# Side-chain swaps in a minibinder against a Uma2 family endonuclease

The target is a Uma2 family endonuclease from unclassified Caldilineaceae, possibly a single domain: MTVIPTHDAGKVEDYEQERGKPLPSFNHFYVQSQLQFALHAACGDRFFVGGELSLATEPLTTPDLSICNFRDPDWLHDEVRASEPPITVVEILSPSQSVNEIIPKIETYFRFGIRSVWLVQPPLKQVAVFTPDMDARVFVEGDVIDPTLDVRVALDKIFS

The starting binder has 63 residues: MKYFERVFKMMTKRHLEFFKALVDEEGLPVSEALKIALDYYKFFLKVQGKQLKEQIIKDYFGN

Predicted structure:
């Protein structure tokens, strides 16, 4: 559930700048939830699938979803910004974001050591899977395939 | 070629509906909405075309 701080218009803009992306819309929220469940079903026995992990990238980022190797939390010594790269991250574009705005963020993820990036464009029912060479494969029907994770995820589970 | 024709027709329609929604539902100025929608469509065309080219090369040359 997305909770919007409602103090004033200046607070909304500051929060978006802190996140480095717009506030999540309903469709963003819906797709993020559906994809998290679908990824957990596809690879949750091998990887931890979670949302909103802040990463110690430069510039700082918080991907919508991160797929990570399992590790036990250190409840006493928390990591406010994770320094260990996820294997894969997911970015779900809000309608007002352009593709050109996200390319530098994808490059930042790969410099950090992430091995694949899913770019999700909900209005188009499209997923692009990037690899570190900045090449991408686009999926608009059937299954999204990511060899990095060894997964297949039906688009119908994401966008239905 | 039926596959590519169907997919391009489908995605062209999706991009038009997306542009309309940016204007009608998100309230963006037309010029901003057009820039966003065109950037999305250009990205789709670039990647889809590259995928097709790479598959043809693999089919012909075994790469």
């Amino acid at each position: 559930m997305t909770v919007i701080p409602t103090h004033d218009a200046g607070k909304v803009e500051d929060y978006e700048q802190e996140r480095g992306k717009p506030l999540p819309s309903f469709n963003h929220f819906y797709v993020q939830s559906q994809l998290q469940f679908a990824l957990h079903a596809a690879c949750g026995d091998r990887f931890f699938v979670g949302g909103e992990l802040s990463l110690a990238t430069e510039p700082l980022t918080t991907p919508d979803l991160s797929i990570c190797n399992f590790r036990d939390p250190d409840w006493l010594h928390d990591e406010v910004r994770a320094s260990e790269p996820p294997i894969t991250v997911v970015e779900i574009l809000s309608p007002s974001q352009s593709v050109n705005e996200i390319i530098p963020k994808i490059e930042t993820y790969f410099r950090f050591g992430i091995r694949s990036v899913w770019l999700v464009q909900p209005p188009l029912k499209q997923v692009a899977v990037f690899t570190p060479d900045m090449d991408a494969r686009v999926f608009v029907e059937g299954d999204v395939i990511d060899p990095t994770l060894d997964v297949r995820v039906a688009l119908d589970k994401i966008f239905s | 070629m039926k596959y590519f024709e169907r997919v391009f027709k489908m995605m062209t329609k999706r991009h038009l509906e997306f542009f309309k929604a940016l204007v009608d539902e998100e309230g963006l100025p037309v010029s901003e909405a057009l820039k966003i929608a065109l950037d999305y469509y250009k990205f789709f065309l670039k990647v889809q075309g590259k995928q097709l080219k790479e598959q043809i090369i693999k089919d012909y040359f075994g790469n």

The site combines a loop around target Pro95 to Ser98, hydrophobic helix residues Val99, Pro123 and Leu124, and a strand surface carrying Ala128, Phe130 and Val138, with Val140 and Glu141 just beyond. Two binder helices cover it. Below, residues numbered up to 63 are the binder's, and higher numbers are the target's.

All structures and effects on binding are computed estimates, not measurements. Each trial makes one swap in the baseline, meaning the best design so far.

## Trial 1: H15M

His15, in the binder's first helix, rests against target Leu124. With H15M in place, the target is predicted to be engaged about as well as before, so the baseline stays.

Methionine only grazes Leu124. Elsewhere, Met11 and Asp39 gain contacts while Phe18, Leu22 and Ile36 lose some, and these changes may cancel out.

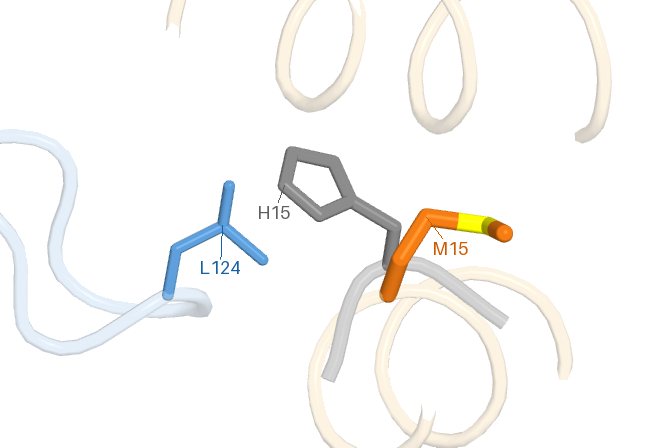
H15M beside target Leu124, with the old side chain gray, the new one orange and target residues blue. The close-ups each come from a single predicted structure, whose polar contacts are dashed; the discussion ignores those that don't recur across predictions.

## Trial 2: Y40N

Tyr40, in the second helix, hydrogen-bonds to the backbone of target Ser94 and Gln97 and touches Gln97, Ser98, Val99, Gln121 and Leu124. The Y40N variant's computed affinity improves greatly, and it becomes the baseline.

Asparagine lies against Ser98 and hydrogen-bonds to Gln121 and the Val99 backbone, while binder Asp39 gains packing with target Asn100. A short amide probably suits these polar groups better than a bulky ring, even though it touches fewer residues.

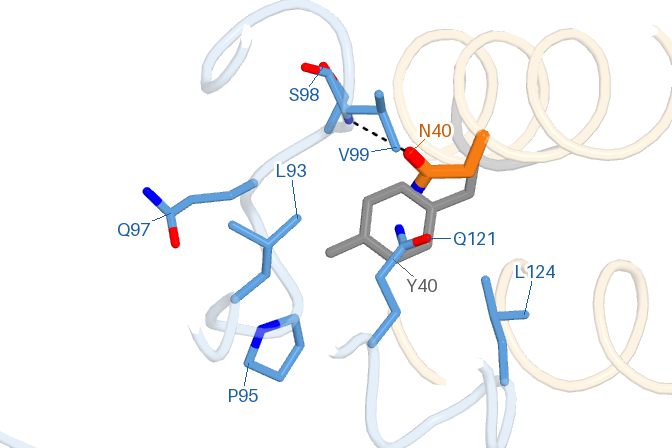
Y40N among target Gln97, Ser98, Val99, Gln121 and Leu124.

## Trial 3: M11Y

Met11, in the first helix, leans on target Val140. The binder with M11Y is a weaker predicted hit than the baseline and is dropped.

Tyrosine keeps Val140, reaches Leu124 and Gln126, and hydrogen-bonds to the latter. These added contacts don't explain the decline, though the rigid ring may be awkward to accommodate.

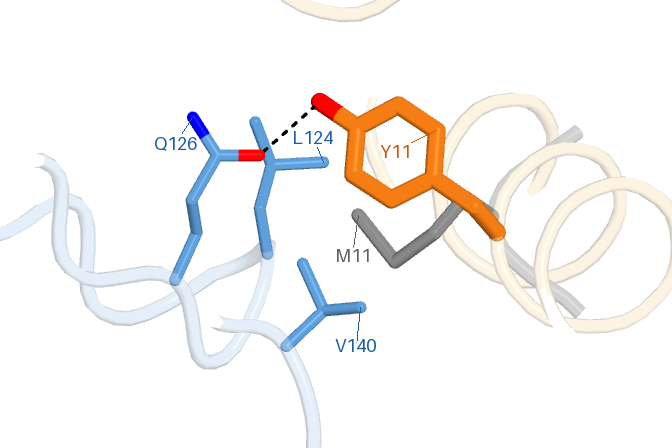
M11Y with target Leu124, Gln126 and Val140.

## Trial 4: D39S

Asp39, in the second helix, packs against target Asn100 and hydrogen-bonds to it. Under D39S, the interface is expected to become neither stronger nor weaker, so aspartate stays.

Serine loses the packing but keeps the hydrogen bond, which suggests that the negative charge is dispensable.

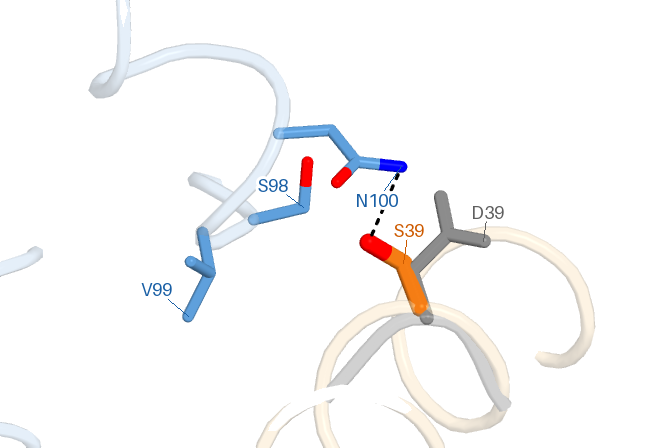
D39S near target Ser98, Val99 and Asn100.

## Trial 5: M11I

This swap returns to Met11 and its contact with target Val140. Modelled in the complex, M11I appears to be a far weaker binder, and methionine is retained.

Isoleucine still touches Val140, and binder Arg14 gains a hydrogen bond to that residue's backbone, so the contacts offer no clear cause. Branching close to the main chain may fit poorly here or be less comfortable in the helix.

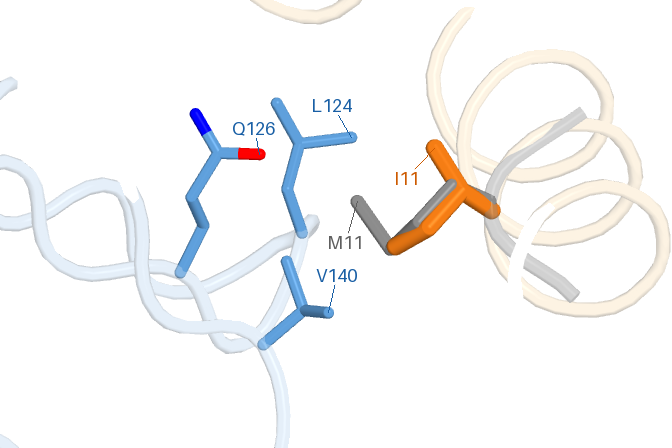
M11I with target Leu124, Gln126 and Val140.

## Trial 6: L22M

Leu22, late in the first helix, sits against target Pro95. Predicted binding shows no real movement with L22M, and the baseline holds.

Methionine makes only glancing contact with Pro95, while Asp39 picks up target Ser98 and Phe43 picks up Ala136. Either these compensate, or close packing on the proline matters little.

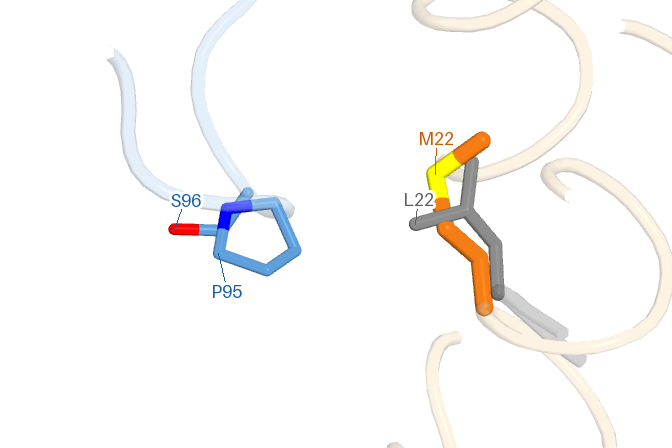
L22M beside target Pro95 and Ser96.

## Trial 7: V47N

Val47, in the second helix, covers target strand residues Ala136, Arg137 and Val138. With V47N, the modelled binder engages the target about as well as the baseline, which keeps its valine.

Asparagine retains only Val138, but Phe43 gains Ala136 and Phe44 gains Val140. The neighbouring rings may make up the difference.

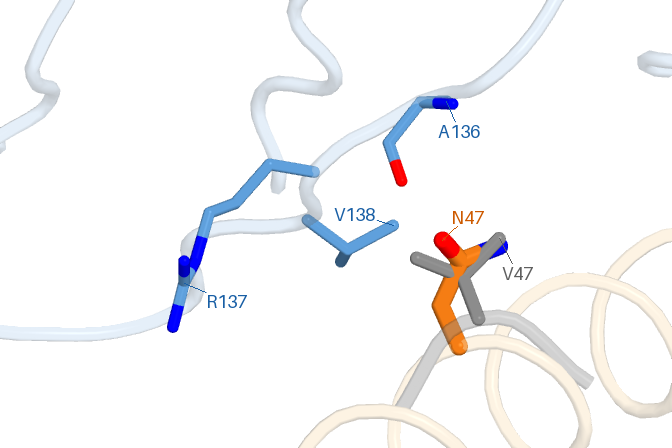
V47N against target Ala136, Arg137 and Val138.

## Trial 8: H15D

The baseline's His15 still rests on target Leu124. In silico, affinity falls sharply with H15D, and the swap is discarded.

Aspartate finds no stable partner, and the binder shifts on the target. Arg14 and Asp39 form new contacts, but Arg6 loses its salt bridge to Glu141, and Met10 and Met11 both leave Val140. Since methionine is tolerated with little contact, the likely problem is a negative charge beside a hydrophobic patch.

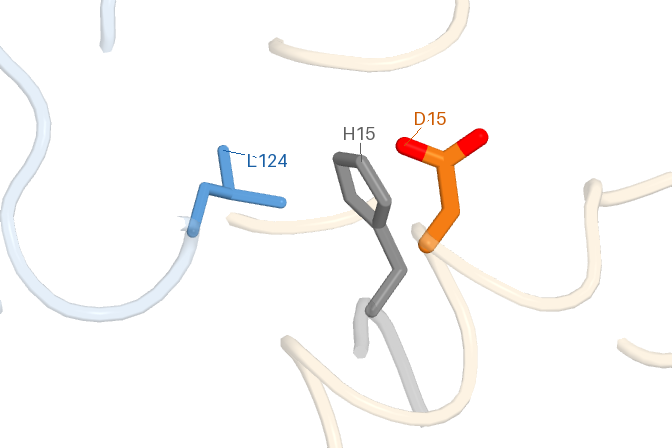
H15D beside target Leu124.

## Trial 9: R6H

Arg6, early in the first helix, forms a salt bridge with target Glu141. R6H gives a predicted hit comparable to the baseline and is not carried forward.

Histidine hydrogen-bonds to Glu141, and Met10 now touches that glutamate too. A polar partner seems sufficient here.

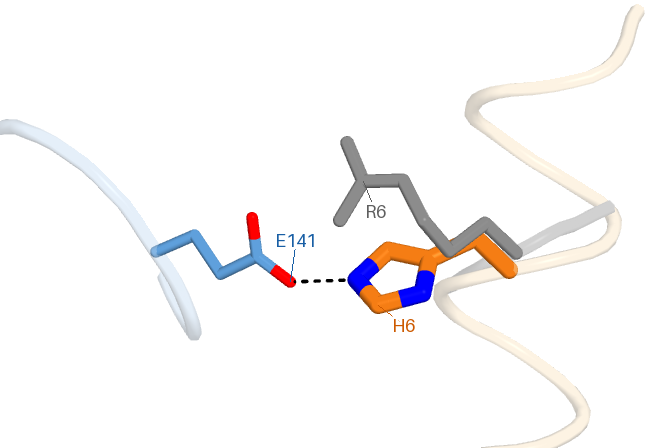
R6H with target Glu141.

## Trial 10: F18A

Phe18, in the first helix, contacts target Pro95, Pro123 and Leu124. Under F18A, the interface is predicted to strengthen, and the swap joins Y40N in the baseline.

Alanine just brushes Pro123 and Leu124, while binder Phe43 gains target Ala136. Removing the ring may let the helices settle better, although the local contacts alone don't account for the gain.

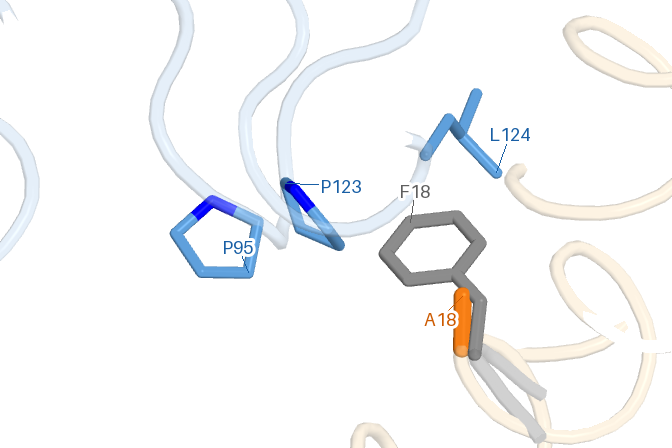
F18A facing target Pro95, Pro123 and Leu124.

## Trial 11: F43W

Phe43, in the second helix, sits among target Val99, Ala128, Phe130, Ala136 and Val138. In the modelled complex, F43W seems no different as a binder, so phenylalanine remains.

Tryptophan keeps all of these except Val138, while Asp39 loses Asn100 and Val47 loses Ala136. This hydrophobic patch apparently accepts a larger ring, with no net benefit.

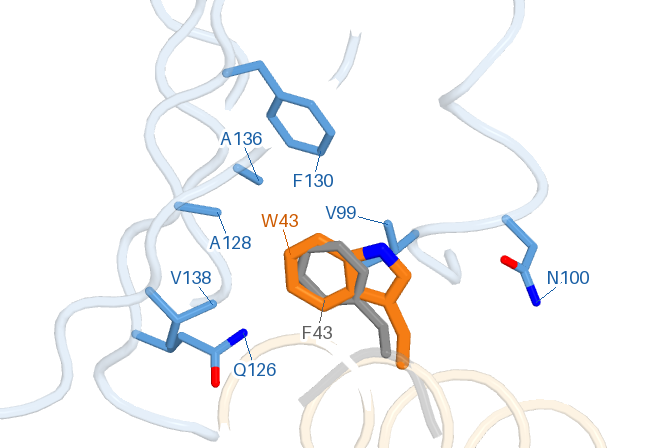
F43W among target Val99, Ala128, Phe130, Ala136 and Val138.

## Trial 12: Q48F

Gln48, in the second helix, has no consistent contact with the target. With Q48F, predicted binding moves upward, making this variant the baseline.

Phenylalanine reaches target Val138, plausibly extending the hydrophobic cover supplied by Phe43, Phe44 and Val47. The gain comes even though Phe43 loses Ala136 and binder Arg14 now lies near the similarly charged target Lys125.

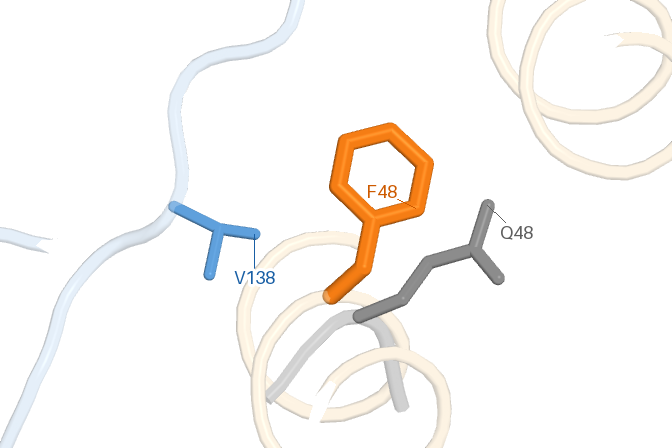
Q48F beside target Val138.

## Trial 13: F44I

Phe44, one helical turn from position 48, also presses on target Val138. With F44I in place, predicted engagement is far worse than the baseline's, so the ring stays.

Isoleucine still touches Val138. Asp39 gains contacts with target Ser98, but Tyr3 loses Glu141 and Gln51 loses Arg137. Changes on both helices suggest that the ring helps position the binder in a way a shorter, branched side chain cannot.

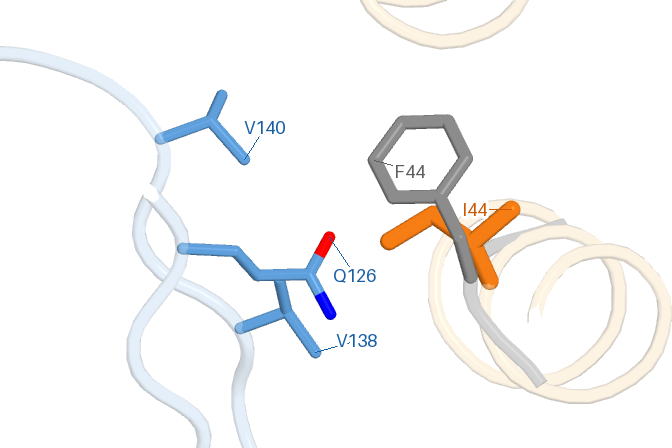
F44I with target Gln126, Val138 and Val140.

## Trial 14: A18V

Ala18 only skims target Pro123 and Leu124. The A18V variant's computed affinity is on par with the baseline's, and alanine is kept.

Valine makes fuller contact with both, while Met10 replaces Tyr3 against target Glu141. Taken with F18A, this suggests that avoiding bulk matters more here than adding contact.

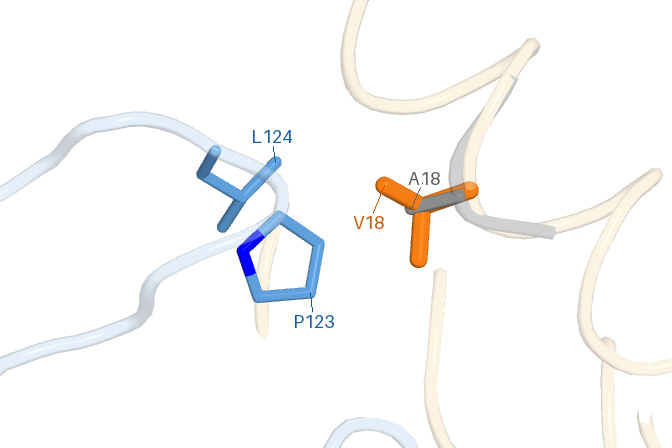
A18V facing target Pro123 and Leu124.

## Trial 15: N40Y

Asn40 touches target Ser98 and hydrogen-bonds to Gln121 and the Val99 backbone. N40Y, which restores the starting residue, gives a weaker predicted hit, so asparagine stays.

Tyrosine spreads over Leu93, Gln97, Ser98, Val99 and Gln121 and bonds to the Gln97 backbone. Asparagine's hydrogen bonds disappear, Asp39 loses Asn100, and Phe43 loses Val138. As in trial 2, the compact polar arrangement seems to fit better.

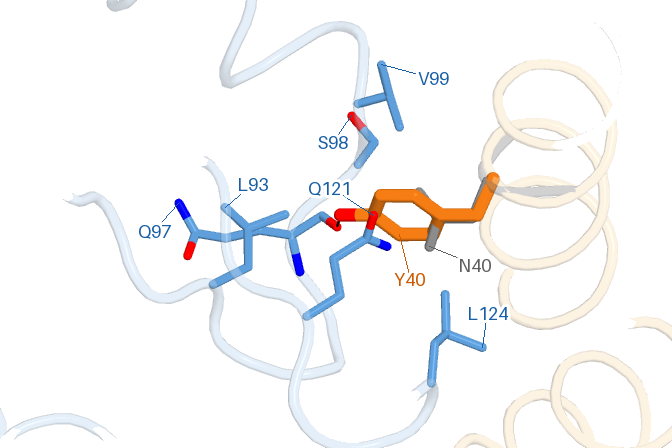
N40Y among target Leu93, Gln97, Ser98, Val99 and Gln121.

## Trial 16: M11Q

Met11 still lies against target Val140. Under M11Q, the interface is expected to be about as strong as before, leaving the baseline unchanged.

Glutamine keeps Val140 and hydrogen-bonds to Gln126 and the Leu124 backbone. Like methionine, it is flexible and unbranched near the main chain, so shape may be what separates these two from tyrosine and isoleucine.

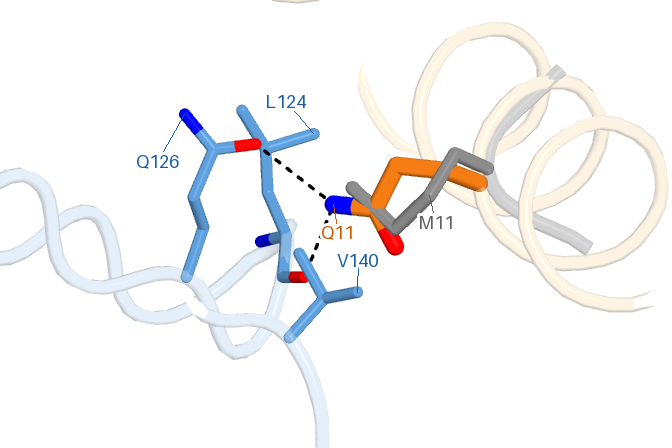
M11Q with target Leu124, Gln126 and Val140.

## The best design and what the target favors

The best design carries Y40N, F18A and Q48F: MKYFERVFKMMTKRHLEAFKALVDEEGLPVSEALKIALDNYKFFLKVFGKQLKEQIIKDYFGN

It is predicted to bind far better than the start, and its interface is modelled with confidence.

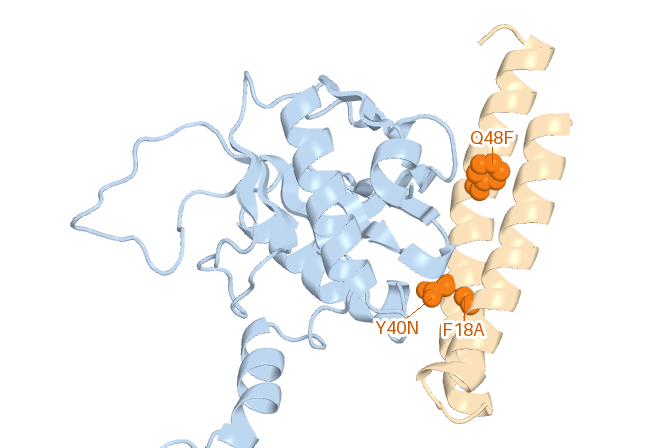
The whole final complex, with the target pale blue, the binder pale orange and side chains that differ from the start as orange spheres.

On the binder's second helix, the predictions favor a short amide at position 40, bonding to target Val99 and Gln121, beside an aspartate or serine at 39 for Asn100. They also favor aromatic cover over the target's strands: phenylalanine or tryptophan at 43, and phenylalanine at 44 and 48 against Val138. Position 47 tolerates valine or asparagine. Binder Lys50 and Glu54 form salt bridges with target Asp135 and Arg137, though no swap tests their value.

On the first helix, the predictions favor a flexible methionine or glutamine at 11 against target Val140, histidine or methionine at 15 near Leu124, and a small residue at 18. Position 6 accepts arginine or histidine, and 22 accepts leucine or methionine.

They disfavor tyrosine at 11 or 40, phenylalanine at 18, and especially isoleucine at 11 or 44 and aspartate at 15. At this site, a side chain's shape and chemistry appear to be better guides to predicted binding than how many target residues it touches.